Biochemist: The lone tryptophan of our target, the flagellar assembly factor FliW from Nitrospirota, lies in the site facing a 94-residue minibinder.

The target sequence is: MQLDTSRFGVLDIPEDSLLVFSSGLIGFSDYTKFVLLEGSAGLSYQWLQSVDDGNLAFVVVEPGLIKPNYEIRIQDDALREIAYQAGDTIGVLAIVTIPRGHPEKATVNLQGPLVLNVTKRKGKQIILNESYPLRYPLRSSQEEAVHNPAEPSPAAVHL

The starting binder is: NDDDNDLRIVLRRDGNVLTMTLTRRGRTITRTRRLKYDPDNPEDRRELKRDAIEAARESARRAARSGSSSSFGFLSYEEFLTFLANLYGFDLND

The two are predicted to dock like this:
Amino acid sequence: MQLDTSRFGVLDIPEDSLLVFSSGLIGFSDYTKFVLLEGSAGLSYQWLQSVDDGNLAFVVVEPGLIKPNYEIRIQDDALREIAYQAGDTIGVLAIVTIPRGHPEKATVNLQGPLVLNVTKRKGKQIILNESYPLRYPLRSSQEEAVHNPAEPSPAAVHL
Amino acid sequence: NDDDNDLRIVLRRDGNVLTMTLTRRGRTITRTRRLKYDPDNPEDRRELKRDAIEAARESARRAARSGSSSSFGFLSYEEFLTFLANLYGFDLND
């Protein structure tokens, strides 16, 4: 099928590449059909492009690029919605928000990840508890990684 | 009960290696995948920066050919590069 998009022009979308989010996304419940488009070659960001509206797309990244340890729990009713069966290939993505004119304030939604059943081509945005960051800053994680001092001596620990 | 039927997913990254561990009903499946770039490897960081700059140039070239504002819609070349630099942890001004 052909899709006229604001960011990529006219795309030829194979029917077998469609992802169905039967409940849509938070704030976008009426948009249920998407396709993943790779970013630039070798870079680990992607576009979640709506098939229902060519003007709607989200930048998504794998949480592991941002947080080296990330745990989620998916309840059985959500697993049924994505038709999960043991052995299915699962993907986890997080939506990036880039404020217009202020890219240094970009954030990642680690509280509302997307869970994809790649085998069945179904997805769902789940909502994790409030201890997960909703607007995790990209700049903050970079500054911490680059400028961390040497780890203190073990002799300073009272364990 | 309902907790036993839940799927627990643990995502870990060590260098460029991603590990996904899925646990449900007492069974565990582990899958491992490599990212193209190891952020702790200096050669990989240089290659990643070069690729990110070319990606931003490609985006700008597509926007100029089509007459649209950009392939990112509302982001300029400089804004897109800033996003990539923050995402991958490199400095644009070397």

How do they meet?

Structural biologist: The binder's first strand pairs with target residues Y70 to I74, while its third helix covers a hydrophobic patch around the target's Y45, I98 and L138. All structures and outcomes here are computed, with no experimental confirmation. Changes are always in the binder; the partners I name belong to the target.

Biochemist: What do R12K, F74D and N86L do?

Structural biologist: R12 hydrogen-bonds to N69, F74 grazes R7, and N86 skims L138 and R139. The variant is predicted to be neutral and is set aside. D74 gains a salt bridge to R100 and L86 closer contacts, without net benefit.

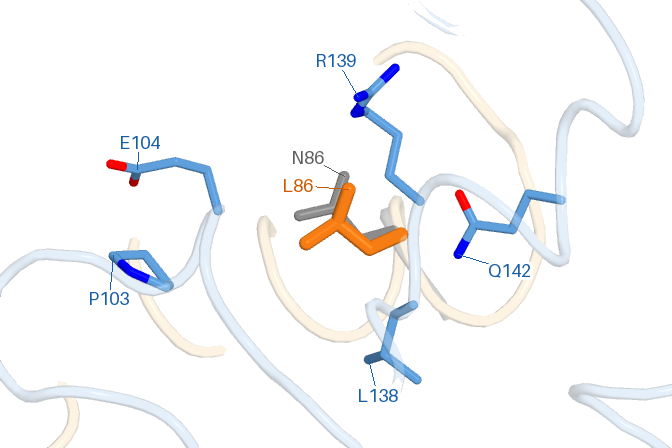
N86L near target L138 and R139, with the old side chain gray, the new one orange and target residues blue. Throughout, dashed lines are the polar contacts of just the one model drawn; the text counts only contacts that most of the models share.

Biochemist: And L11V, R12M and R33Y, in the strands?

Structural biologist: L11 rests against P63, Y70 and V92, R12 bonds to N69, and R33 pairs with E62. Predicted binding stays level. V11 keeps the backbone bond to Y70 and Y33 hydrogen-bonds to E62, which may suffice.

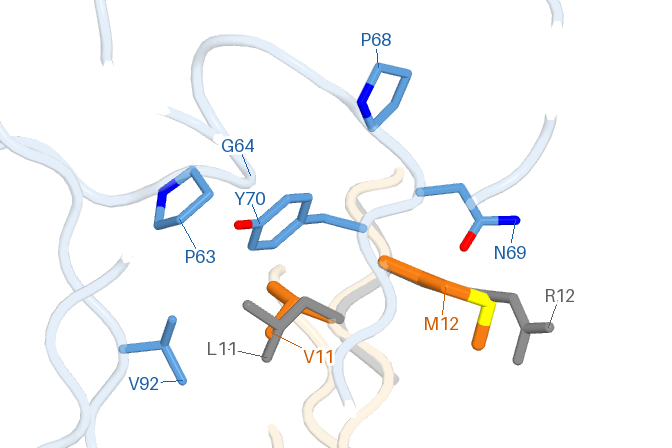
L11V and R12M beside target N69, Y70 and V92.

Biochemist: What about F72Y, in the second helix?

Structural biologist: F72 lies against Y45 and W47. This scores alongside the starting design. The tyrosine meets F28, N55 and L56 instead, apparently an even trade.

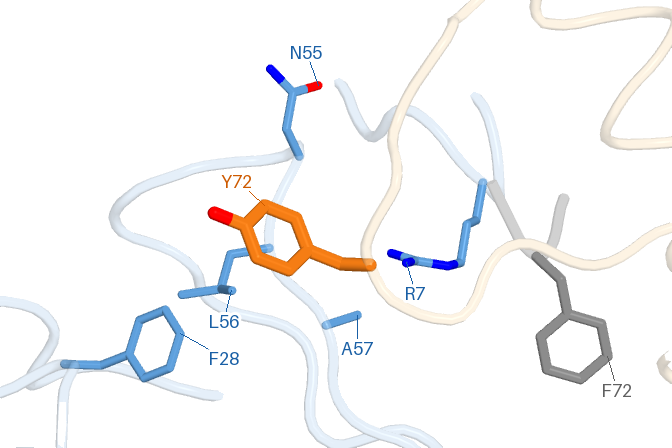
F72Y near target F28, N55 and L56, with the old binder overlaid on the new pose.

Biochemist: Suppose we combine D6E, L22S and F83Y?

Structural biologist: D6 forms a salt bridge with R73, L22 touches I90, and F83 contacts V59, I98 and L138. Predicted binding hardly moves. S22 loses its contact, but E6 keeps the bridge and Y83 still covers I98 and L138, probably preserving the essentials.

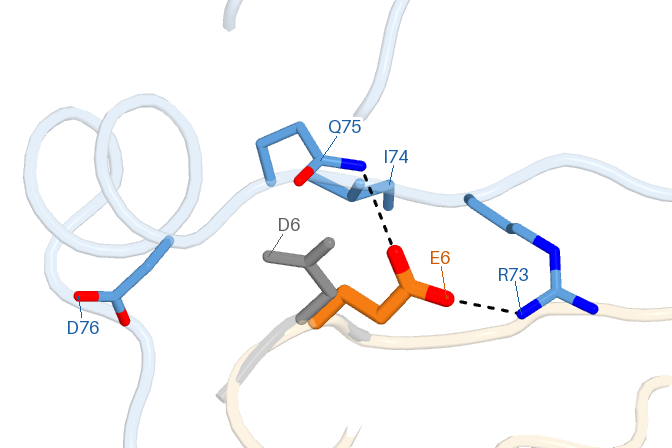
D6E beside target R73 and Q75.

Biochemist: How about M20Q, F72E and N86D?

Structural biologist: M20 touches I90, F72 meets Y45 and W47, and N86 skims R139. The variant is predicted to bind better and becomes the best design so far. Q20 hydrogen-bonds to I90's backbone, D86 forms a salt bridge with R139, and E72 has no stable partner. The polar pairings may explain the gain, though none is isolated.

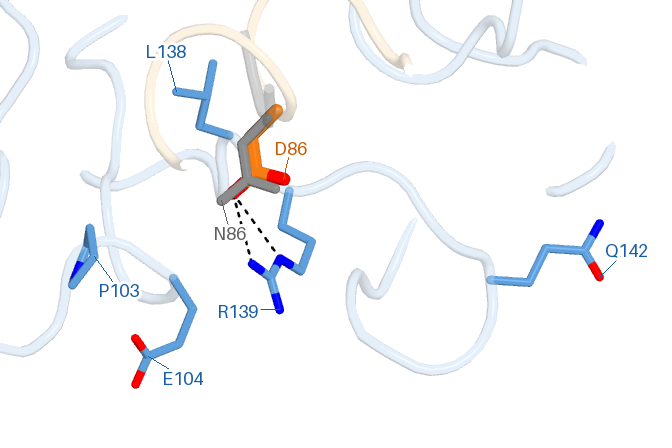
N86D beside target L138 and R139.

Biochemist: Building on that, R24Q, E72L and L87Q?

Structural biologist: R24, on the second strand, pairs with D76, E72 is free, and L87 contacts V61, L65 and L138. The combination is predicted to be deleterious. The pose shifts, Q24 loses the salt bridge, and Q87 trades its hydrophobic neighbors for Y45 and H147; either loss could matter.

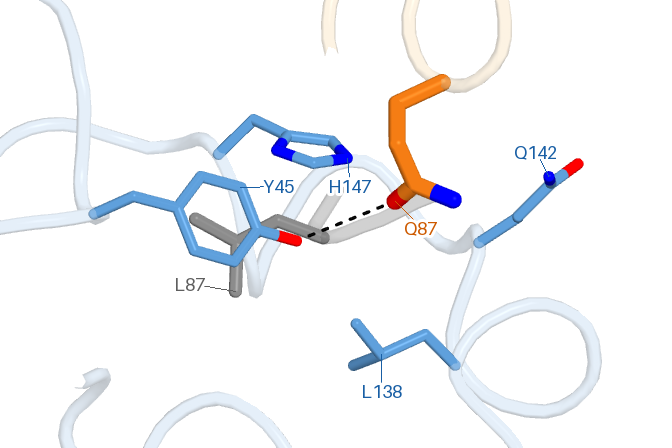
L87Q near target Y45, L138 and H147, with the old binder overlaid on the new pose.

Biochemist: What happens with D6S, F83N and Y88R?

Structural biologist: D6 touches I74 and Q75, F83 fills the hydrophobic patch, and Y88 meets L43 and hydrogen-bonds to S44. This scores below the best design so far. The binder shifts: S6 bonds to R73, N83 reaches only P103, and R88 finds no partner. Stripping two aromatics from the third helix is the likely cost.

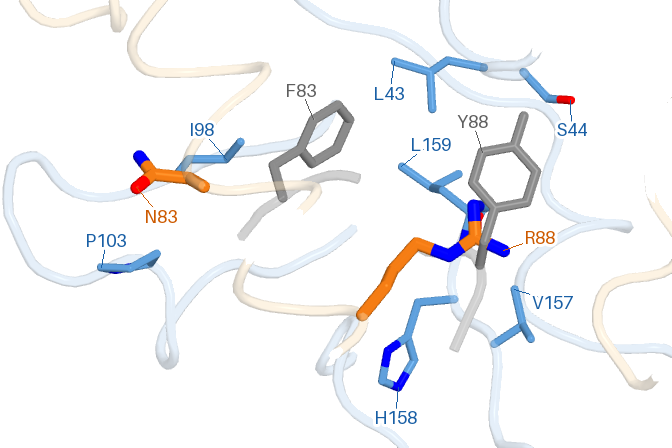
F83N and Y88R with target L43, S44, I98 and P103.

Biochemist: And R12T, L18F and G73Y?

Structural biologist: R12 only brushes P68 and N69, L18 touches G64, and G73 grazes R100. Together they are predicted to be beneficial and are carried forward. T12 contacts N69, F18 spans G64 and L65, and Y73 lies against S6, R7 and N55. The added rings plausibly cover surface that smaller residues miss.

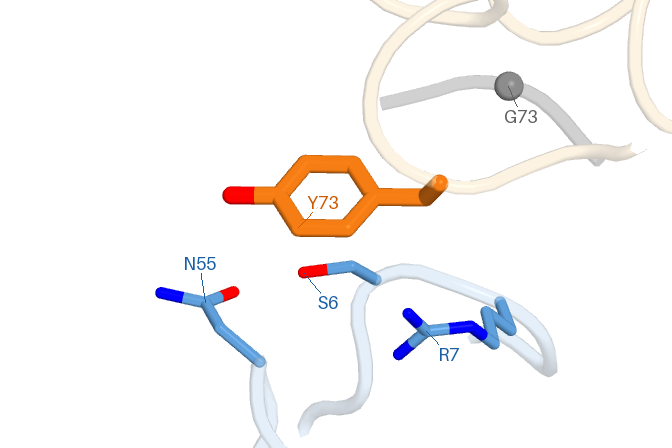
G73Y near target S6, R7 and N55, with the old binder overlaid on the new pose.

Biochemist: What of N5T, I9A and E79V?

Structural biologist: N5 touches D76, I9 nestles among I72, I74 and V92, and E79 hydrogen-bonds to G101's backbone. The variant is predicted to bind worse. A9 keeps the strand pairing but loses the hydrophobic packing, and V79 cannot make the side-chain hydrogen bond. Both may contribute.

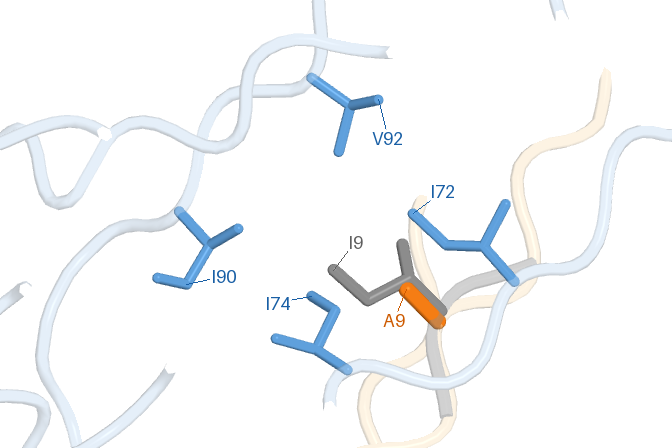
I9A among target I72, I74 and V92.

Biochemist: How does S59Y fare, in the first helix?

Structural biologist: S59 has no lasting contact. The variant scores above the best design so far and replaces it. Y59 reaches the tryptophan, W47, which the binder's F80 now touches too. This change alone earns the gain, probably by building an aromatic cluster.

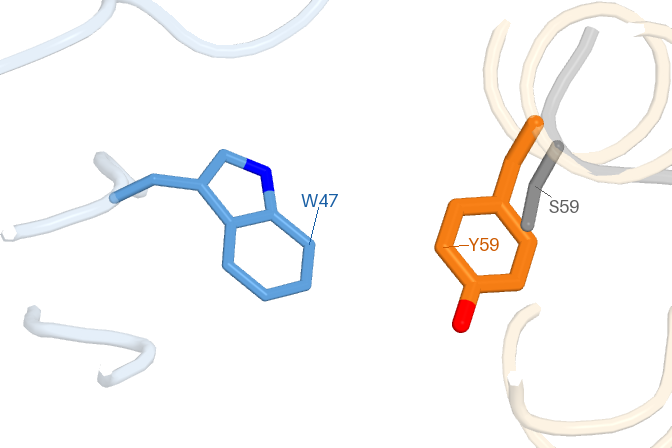
S59Y beside target W47.

Biochemist: Then D6L, A52Y and Y73K?

Structural biologist: D6 runs along R73 to Q75, A52 grazes L43, and the binder's Y73 contacts S6, R7 and N55. Predicted binding is worse. Although Y52 settles against L43, L6 loses I74 and K73 merely brushes R100. I suspect the lost ring at position 73.

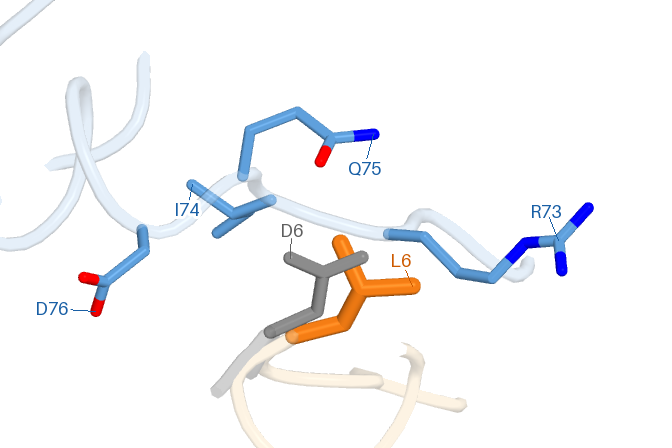
D6L beside target R73, I74 and Q75.

Biochemist: What about R33H alone?

Structural biologist: R33, on the third strand, forms a salt bridge with E62. The change is predicted to be neutral and is not kept. Histidine hydrogen-bonds to E62, suggesting that a full positive charge is optional.

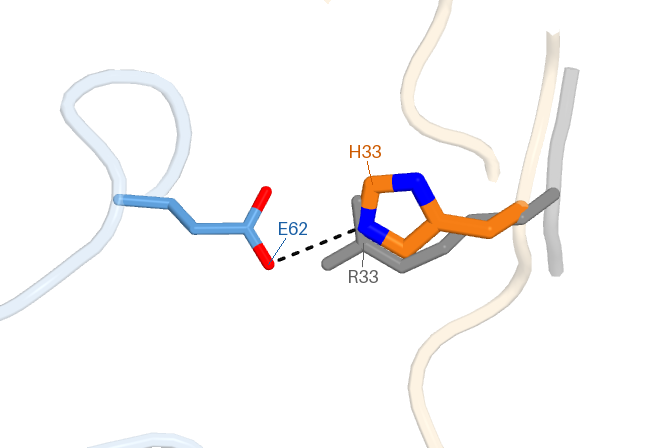
R33H beside target E62.

Biochemist: And E72F, T82V and D86L?

Structural biologist: E72's backbone bonds to R100, T82 touches P103, and D86 pairs with R139. This scores far below the best design so far. F72 only skims L56, V82 retains P103, and L86 stays against R139 without the salt bridge. Removing either acid could be responsible; the contacts don't fully explain so large a drop.

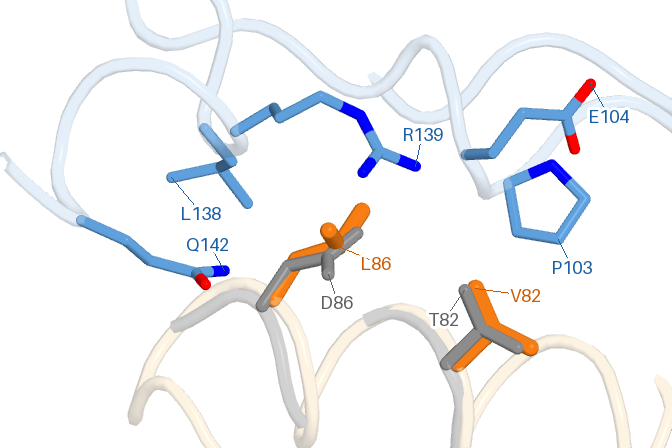
D86L and T82V near target P103, L138 and R139.

Biochemist: Does N1M matter?

Structural biologist: N1, at the binder's tip, has no stable partner. Predicted binding is essentially unchanged. Methionine finds none either, which probably explains it.

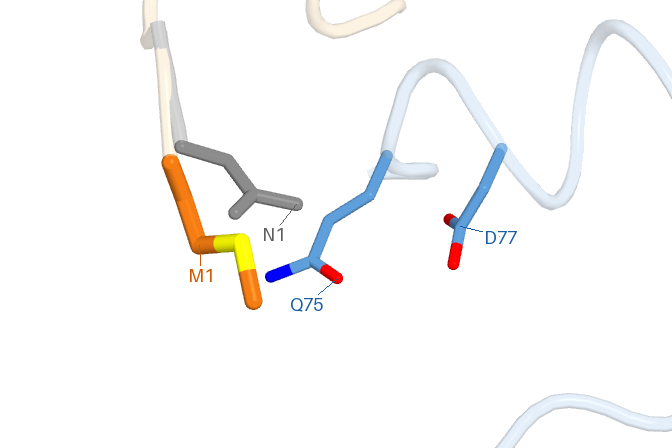
N1M with target Q75 and D77.

Biochemist: What about N5T by itself?

Structural biologist: N5 leans on D76 from a loop. The variant scores level with the best design so far, which stands. Threonine keeps that contact, so the earlier loss involving N5T probably comes from I9A, E79V or both.

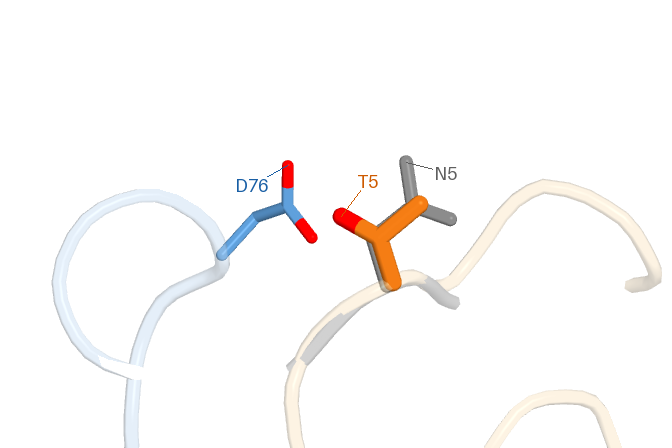
N5T beside target D76.

Biochemist: How do Q20M, F83I and D86R fare?

Structural biologist: Q20 bonds to I90's backbone, F83 spans Y45, V59, V96, I98 and L138, and D86 pairs with R139. The set is predicted to be deleterious. M20 loses the hydrogen bond, I83 reaches just I98 and P103, and R86 bridges to E144 instead. That new pairing apparently cannot offset the losses.

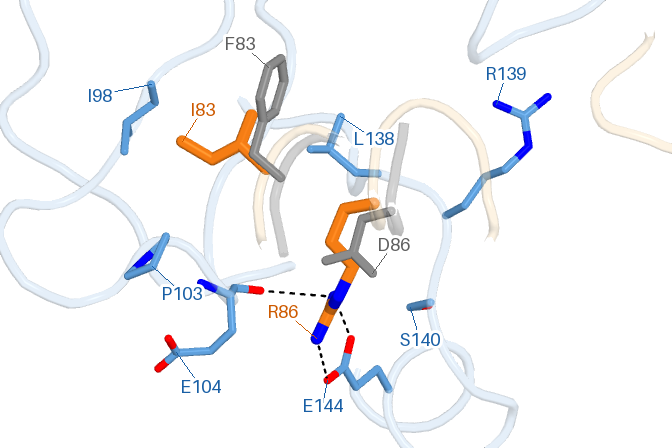
D86R and F83I near target I98, P103, R139 and E144.

Biochemist: And L11I, E79D and F80V?

Structural biologist: L11 contacts G64, Y70 and V92, E79 bonds to G101, and F80 lies against Y45 and W47. The variant is predicted to bind worse. I11 retains V92 and the backbone bond to Y70, D79 keeps G101, but V80 loses contact. Since valine is tolerated at position 11, the missing F80 ring seems the likeliest cause.

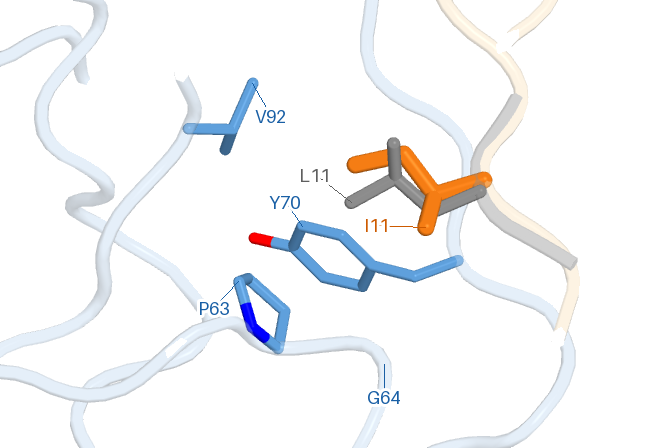
L11I among target G64, Y70 and V92.

Biochemist: Which design comes out best overall?

Structural biologist: The one carrying R12T, L18F, M20Q, S59Y, F72E, G73Y and N86D. It is predicted to bind far better than the start, with a confidently modelled interface.

Its sequence is: NDDDNDLRIVLTRDGNVFTQTLTRRGRTITRTRRLKYDPDNPEDRRELKRDAIEAAREYARRAARSGSSSSEYFLSYEEFLTFLADLYGFDLND

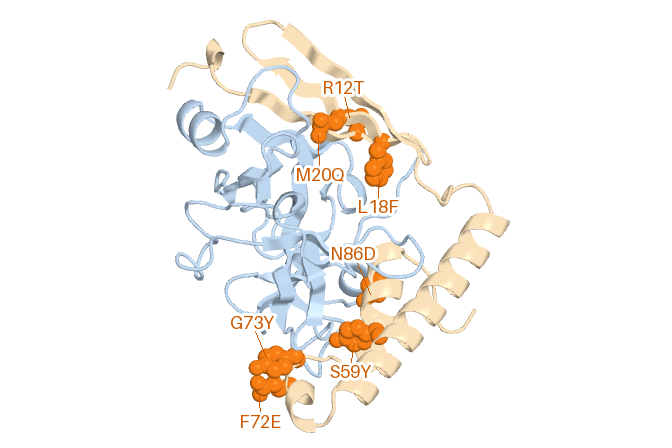
The final complex, with the target pale blue, the binder pale orange and side chains that differ from the start as orange spheres.

Biochemist: So what does this target want from a binder?

Structural biologist: The predictions favor a paired strand whose L7, I9 and L11 supply hydrophobic side chains, and a helix presenting aromatic F80, F83 and Y88 alongside nonpolar L87. They favor tyrosine at binder position 59, against target W47, the only gain traced to a single change. Rings at binder positions 18 and 73 also look useful, as do polar partners at the edges: Q20 for target I90's backbone, R24 for target D76, and D86 for target R139. Those preferences rest on combined changes. With the same caution, the predictions argue against shrinking the binder's I9 or F80, replacing its rings at 73, 83 or 88 with nonaromatic side chains, making 87 polar, or removing its acids at 72, 79 and 86.